A phenylalanine, sitting beside a tryptophan in a loop, is the landmark of the site we are going to look at. It belongs to our target, a YHS domain-containing protein from Algisphaera agarilytica.

Here is the target sequence, which may be a single domain: MTAPQALSQADGNVDKNGVAIKGYDPVAYFPDHGGEATKGKKDITAEYNGAVYRFASEANRDVFLSDPEAYAPAYGGWCAYAMADGKPVTVDPKRFEVHDGRLFLFYRDWFTDTLKPWQKDRDTLRDRADRAWSEIVEESEG

And here is the starting design, a 64-residue minibinder: NAREEAIALTDAKIRFRRNMMRLTRRLARQAARSGRDPGEPEFLFRLHRDYYHDRRAERARLLA

The two are predicted to dock like this:
Amino acid sequence: MTAPQALSQADGNVDKNGVAIKGYDPVAYFPDHGGEATKGKKDITAEYNGAVYRFASEANRDVFLSDPEAYAPAYGGWCAYAMADGKPVTVDPKRFEVHDGRLFLFYRDWFTDTLKPWQKDRDTLRDRADRAWSEIVEESEG
Amino acid sequence: NAREEAIALTDAKIRFRRNMMRLTRRLARQAARSGRDPGEPEFLFRLHRDYYHDRRAERARLLA
Repeated sequence: MTAPQALSQADGNVDKNGVAIKGYDPVAYFPDHGGEATKGKKDITAEYNGAVYRFASEANRDVFLSDPEAYAPAYGGWCAYAMADGKPVTVDPKRFEVHDGRLFLFYRDWFTDTLKPWQKDRDTLRDRADRAWSEIVEESEG
Repeated sequence: NAREEAIALTDAKIRFRRNMMRLTRRLARQAARSGRDPGEPEFLFRLHRDYYHDRRAERARLLA
């Protein structure tokens, strides 16, 4: 018997409480809303596609609620670079890129920054990541 | 000097990659034994392995 999907990699990158992006505000990344990785507050939240999003302000939550698909991170919040290989890999929420209106998040450690190789071959890697994510979502929906 | 500093930094990166390869291989084995998907640690192992080989080649060039 498999475990419940609370932290499963079936679709999205959420913690044990269902919180996406390690509690960072998905709207704040966008240039019109600050353009910086900003922690959300525990009491300003919304749910979308089974994930709990936190926001730095009620204004940002209202923006998200008006069009959640526009602000939710690509690939369920998994690392975009790794998703080009079809692998759901965790991210550093401070490593991101907003490109063509889409939020992408990236794995980072002490000597590794996956945003850099992503940017060198963005169009190819994005197309691969889009296809891989589509397959993951299709498999989980049946 | 600059060459010695470059070698020292490269050696630190090699040690980091080696340690991360050991850790991620261990995490992949633990995931498999527990019935969890080892995909993330397996991907990270390959990532660190590729960087490890790059840093080894860089070190050889610095010593040449």

Keep in mind that all structures and outcomes were computed rather than measured, with each effect coming from a comparison of predicted interfaces.

That phenylalanine is target Phe111, and the binder's first helix met it with Lys13, Phe16 and Arg17. The second helix carried Glu40, Phe43, Leu44, Leu47 and His48 across a surface running from target Tyr81 and Val89 to Thr112. Every mutation was made in the binder.

## Trial 1: position 51

With p.Tyr51Leu, computed binding fell far below that of the starting design. This second-helix tyrosine had only grazed target Thr112 and Pro117, yet the leucine variant could not be placed confidently. Such light contacts do not explain the loss.

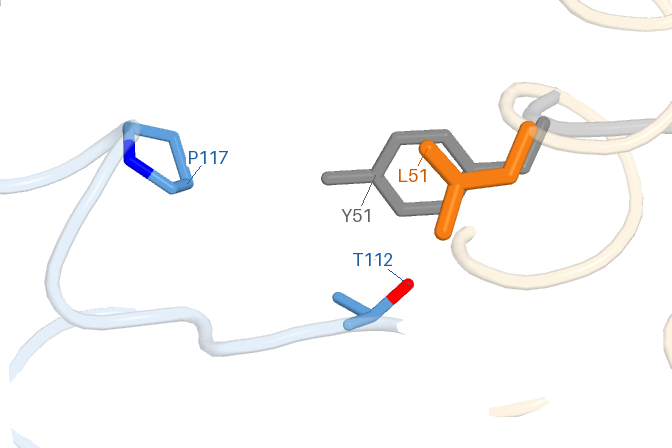
Here is p.Tyr51Leu, with the old side chain gray, the new one orange, and target Thr112 and Pro117 blue. Only one of the repeated predictions is pictured each time, with dashes for its possible hydrogen bonds; the text follows the consensus of the predictions, so the two can differ.

## Trial 2: position 47

The mutation p.Leu47Ala was expected to hurt badly. Leu47, a turn earlier on that helix, had rested against target Thr112. Alanine was probably too short to fill the space, and no reliable complex emerged.

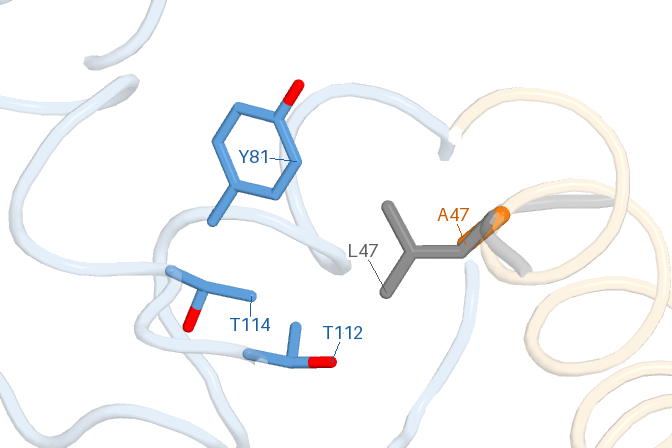
We see p.Leu47Ala on the earlier pose, near target Tyr81, Thr112 and Thr114.

## Trial 3: position 43

Computed binding went down with p.Phe43Met. The binder's ring had nestled among target Tyr81, Ala82 and Asp85 in a helix and Lys87 and Val89 in a loop. Methionine is hydrophobic too, but may have lacked the flat surface this patch suits. Its placement was uncertain.

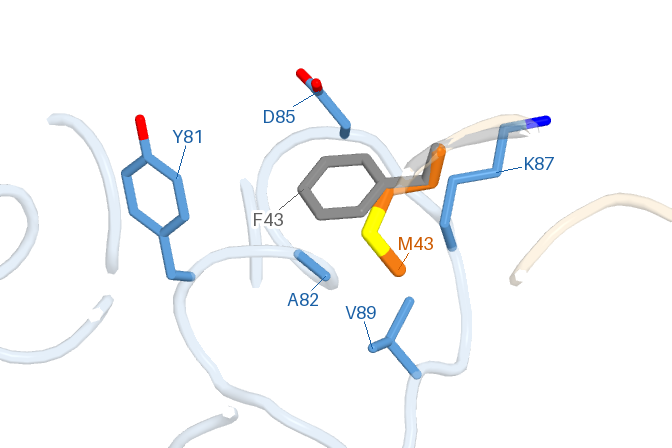
Target Tyr81, Ala82, Asp85, Lys87 and Val89 surround p.Phe43Met, overlaid on the earlier pose.

## Trial 4: position 51

Next, p.Tyr51Val sent computed binding sharply down. Tyrosine's faint touch on target Thr112 and Pro117 gave way to an unreliable model. Taken with leucine, this suggested that hydrophobicity alone was insufficient here.

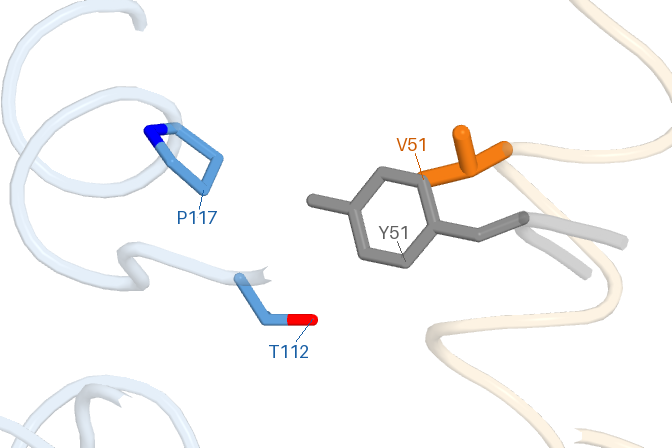
This is p.Tyr51Val beside target Thr112 and Pro117.

## Trial 5: positions 16 and 20

Together, p.Phe16Tyr + p.Met20Gln raised computed binding, giving a new best design so far. Binder Tyr16 kept the ring's packing against target Asp109, Trp110 and Phe111 and added a hydrogen bond to Asp109, a natural partner for a hydroxyl. Binder His48 lost its own bond to that aspartate.

One turn along the first helix, Met20 had brushed target Asp109, while Gln20 made no lasting contact. The hydroxyl is a tempting explanation, but neither mutation was tested alone.

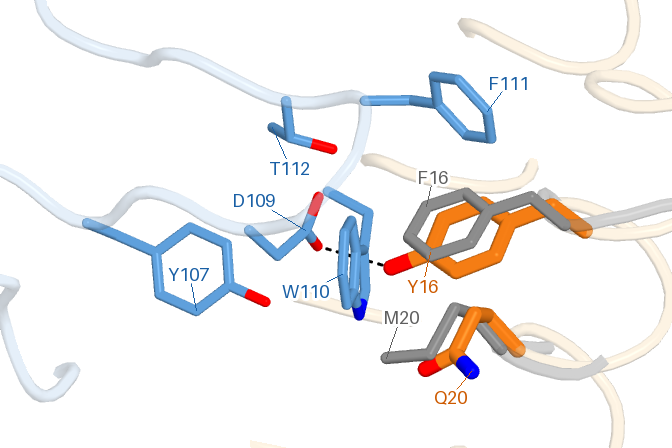
Here p.Phe16Tyr + p.Met20Gln appears with target Tyr107, Asp109, Trp110, Phe111 and Thr112.

## Trial 6: positions 43 and 51

On that new background, p.Phe43Ile + p.Tyr51Ser was expected to hurt greatly. Binder Phe43 had occupied the patch around target Tyr81, and Tyr51 had by now settled against target Thr112. Removing both rings left no trustworthy pose, and their contributions could not be separated.

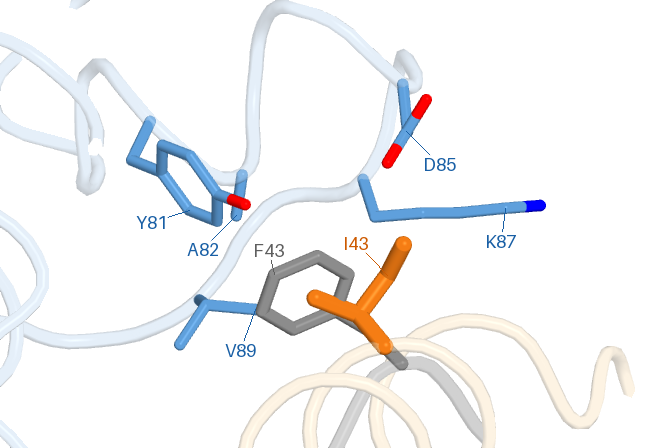
The p.Phe43Ile mutation is shown among target Tyr81, Ala82, Asp85, Lys87 and Val89.

## Trial 7: position 51

Taken alone, p.Tyr51Ser lowered computed binding steeply and left the docking unresolved. Serine offers a hydroxyl, but presumably could not reach target Thr112 as the tyrosine had.

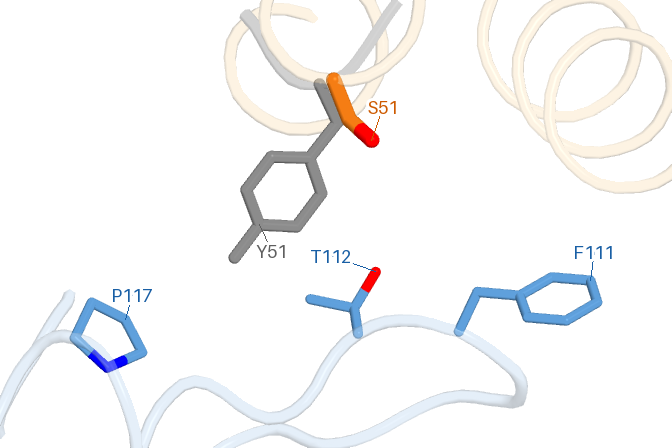
Target Phe111, Thr112 and Pro117 frame p.Tyr51Ser.

## Trial 8: position 43

With p.Phe43Leu, computed binding dropped a long way. No dependable arrangement replaced the ring's fit between target Tyr81 and Val89. We can infer that shape mattered here, since leucine is nonpolar but smaller and branched.

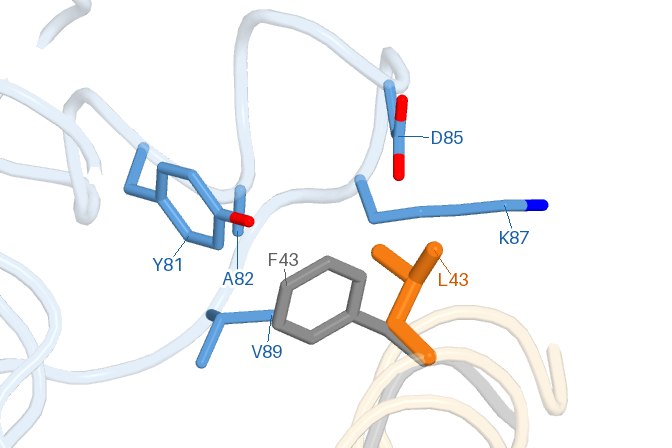
Overlaid on the earlier pose, p.Phe43Leu faces target Tyr81, Ala82, Asp85, Lys87 and Val89.

## Trial 9: position 12

The mutation p.Ala12Val was expected to help, and it was carried forward. On the first helix, alanine had made no persistent contact, whereas valine packed against target Phe111. Its extra methyl groups probably covered more of that hydrophobic ring.

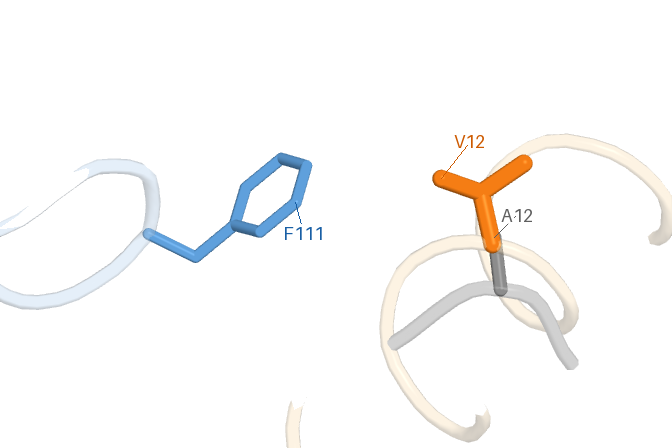
We see p.Ala12Val next to target Phe111.

## Trial 10: position 47

Computed binding for p.Leu47Phe was far below the best design so far. Leucine had fitted against target Thr112, but the phenylalanine variant found no convincing pose. Recall the alanine result: this space seemed to suit a middling size.

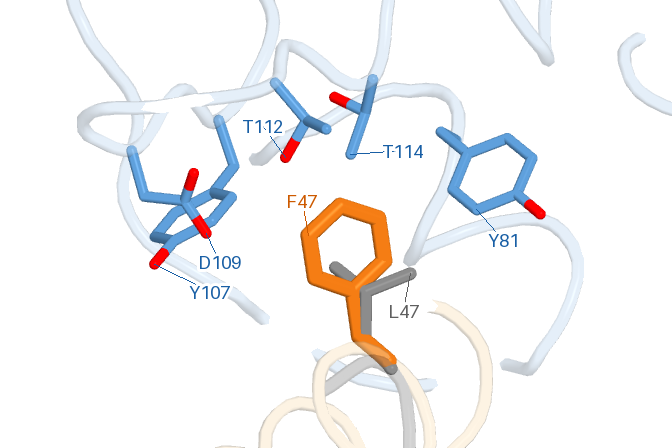
This view places p.Leu47Phe among target Tyr81, Tyr107, Asp109, Thr112 and Thr114.

## Trial 11: positions 46 and 47

The pair p.Arg46Met + p.Leu47Val cut computed binding heavily. On the second helix, Arg46 had skimmed target Asp85 and Lys87, while methionine held no contact. Val47 only grazed target Thr112, where leucine had packed. Lost charge, shorter reach or both could have been responsible.

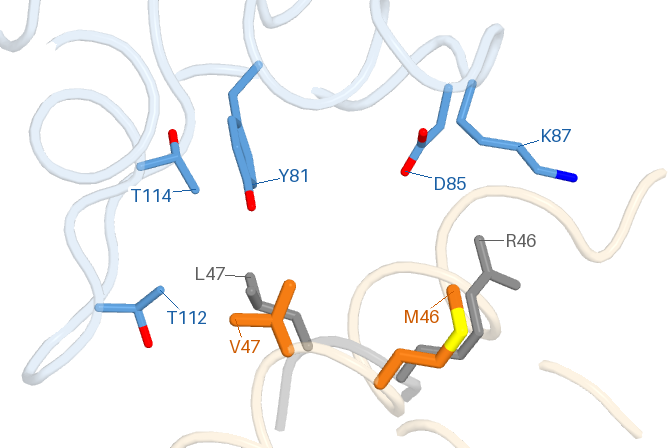
Here is p.Arg46Met + p.Leu47Val with target Tyr81, Asp85, Lys87, Thr112 and Thr114.

## Trial 12: position 13

After p.Lys13Leu, computed binding stayed about level, so lysine was retained. Either side chain lay against target Phe111, suggesting that lysine contributed through its hydrocarbon stem. Meanwhile, binder Val12 lost its packing on Phe111, as did binder Tyr16 on target Asp109.

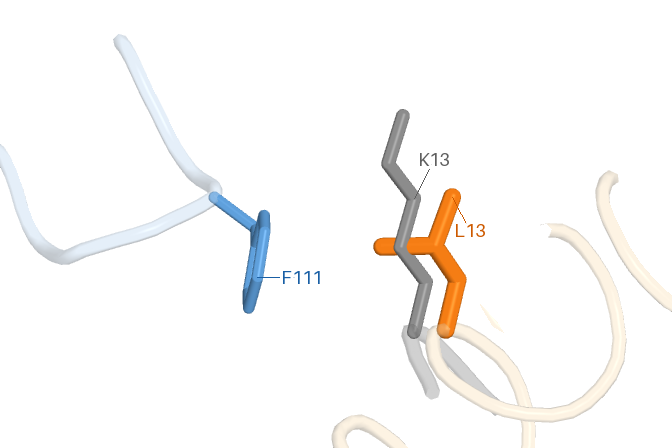
Target Phe111 is drawn alongside p.Lys13Leu.

## Trial 13: position 40

The mutation p.Glu40Tyr was expected to hurt severely. From the second helix, Glu40 had leaned on target Val89 and hydrogen-bonded to the backbone of Thr90. A bulky ring may have been unable to do both, though the resulting model was too uncertain to tell.

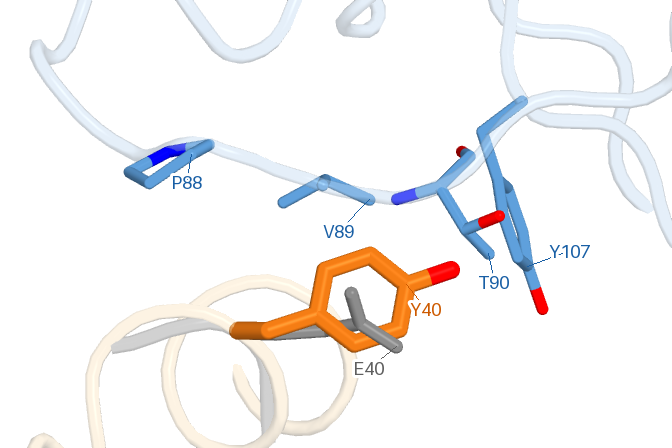
On the earlier pose, p.Glu40Tyr appears with target Pro88, Val89, Thr90 and Tyr107.

## Trial 14: position 40

With p.Glu40Asp, computed binding plunged, and the binder had no clear placement. Aspartate keeps the charge but is one methylene shorter, so reach toward target Val89 and Thr90 probably mattered.

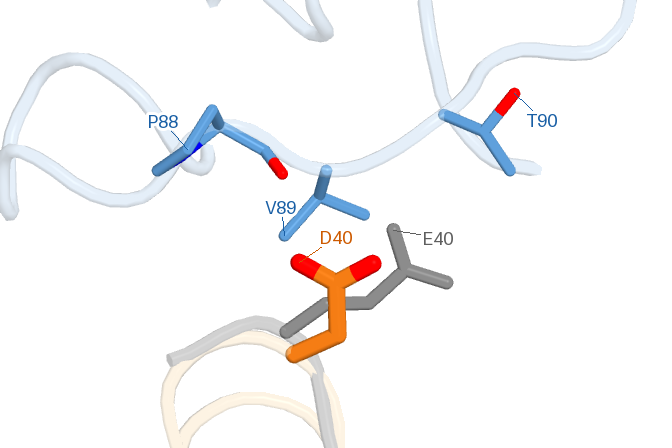
This is p.Glu40Asp near target Pro88, Val89 and Thr90.

## Trial 15: position 17

Introducing p.Arg17Trp brought a large fall in computed binding. On the first helix, arginine had packed against target Phe111 and hydrogen-bonded to its backbone and to Thr112. The rigid indole perhaps fitted this loop poorly, and no credible complex formed.

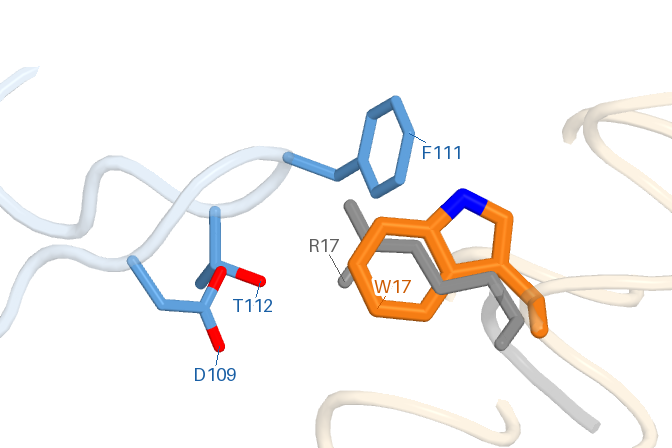
We see p.Arg17Trp facing target Asp109, Phe111 and Thr112.

## Trial 16: position 43

Repeated on the best design so far, p.Phe43Met lowered computed binding, this time by a wide margin. The ring's packing around target Tyr81 again gave way to an uncertain pose. The mutations gained on the first helix had apparently not made it dispensable.

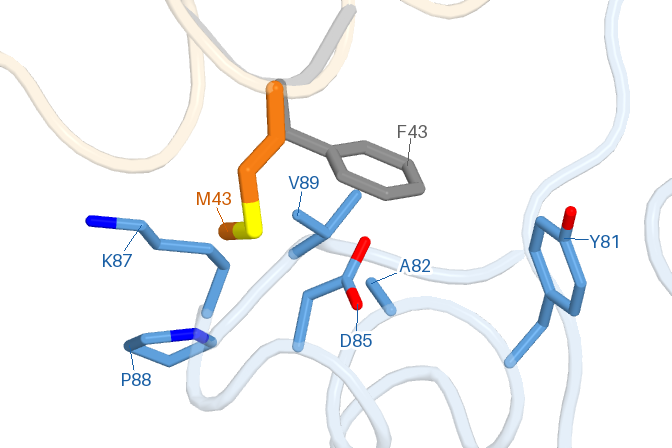
Target Tyr81, Ala82, Asp85, Lys87, Pro88 and Val89 accompany p.Phe43Met, overlaid on the earlier pose.

## Trial 17: position 43

The mutation p.Phe43Asn was expected to hurt a great deal. The binder adopted a different pose, with Asn43 away from phenylalanine's patch and just brushing target Arg131. A small polar amide was presumably a poor hydrophobic anchor.

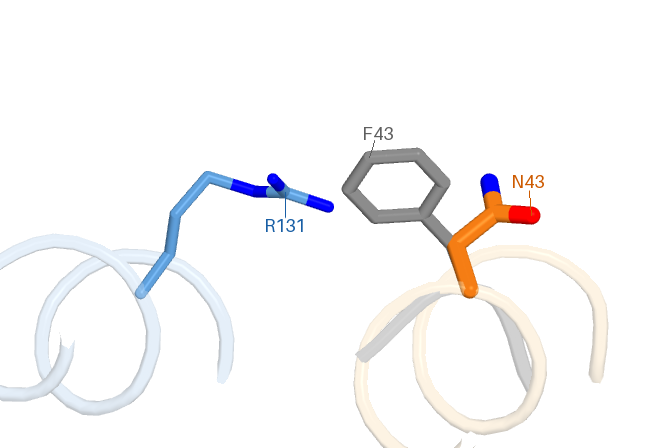
Here is p.Phe43Asn near target Arg131, with the old binder superimposed on the new pose.

## Trial 18: position 17

With p.Arg17Gln, computed binding went up, and this became the best design so far. Glutamine kept the hydrogen bond to target Thr112 but gave up arginine's contacts with Phe111.

Elsewhere, binder Leu47 gained packing against target Tyr107 and Thr114, and binder His48 against target Thr112, while binder Glu40 lost its bond to the target's Thr90 backbone. Unlike tryptophan, the compact amide may have let the second helix settle closer.

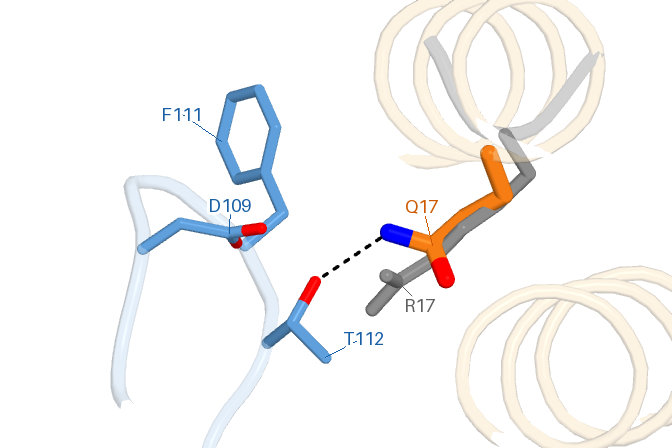
Target Asp109, Phe111 and Thr112 are shown around p.Arg17Gln.

## Trial 19: position 51

Computed binding declined with p.Tyr51Met, which was not kept. By now, binder Tyr51 lay against target Thr112 and Asp113 and hydrogen-bonded to the Asp113 backbone. Methionine only skimmed target Phe111 and Thr112, plausibly because it lacked both ring and hydroxyl.

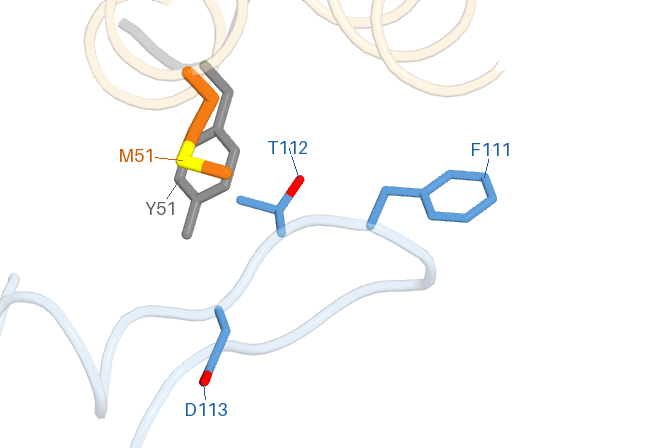
This view shows p.Tyr51Met with target Phe111, Thr112 and Asp113.

## What the predictions favor

The overall best design came from trial 18 and carried p.Ala12Val + p.Phe16Tyr + p.Arg17Gln + p.Met20Gln. Its interface was confidently modelled, and its computed binding was far above the starting design's.

Here is its sequence: NAREEAIALTDVKIRYQRNQMRLTRRLARQAARSGRDPGEPEFLFRLHRDYYHDRRAERARLLA

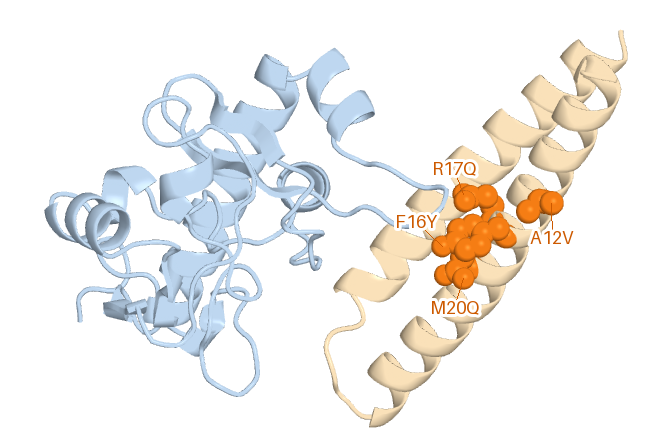
The whole complex shows the target in pale blue and the binder in pale orange, with mutated side chains as orange spheres.

So what does this target want? On the binder's first helix, the predictions favor covering target Phe111 with nonpolar surface from Val12, the stem of Lys13 and a ring at 16. Tyrosine there can also bond to target Asp109, although its predicted benefit was seen only alongside Gln20. At 17, they favor glutamine, a compact partner for target Thr112, over arginine or bulky tryptophan.

On the second helix, they favor glutamate's length at 40, phenylalanine at 43 for the patch around target Tyr81, leucine's size at 47, and tyrosine at 51. In the final model, binder Leu44 also packed against target Tyr107, binder Arg46 formed a salt bridge with target Asp85, and binder Arg55 bonded to the target's Phe111 backbone, though none was tested alone.

Above all, the predictions argue against removing the rings at 43 and 51 or resizing the side chains at 40 and 47, where even conservative replacements were expected to hurt.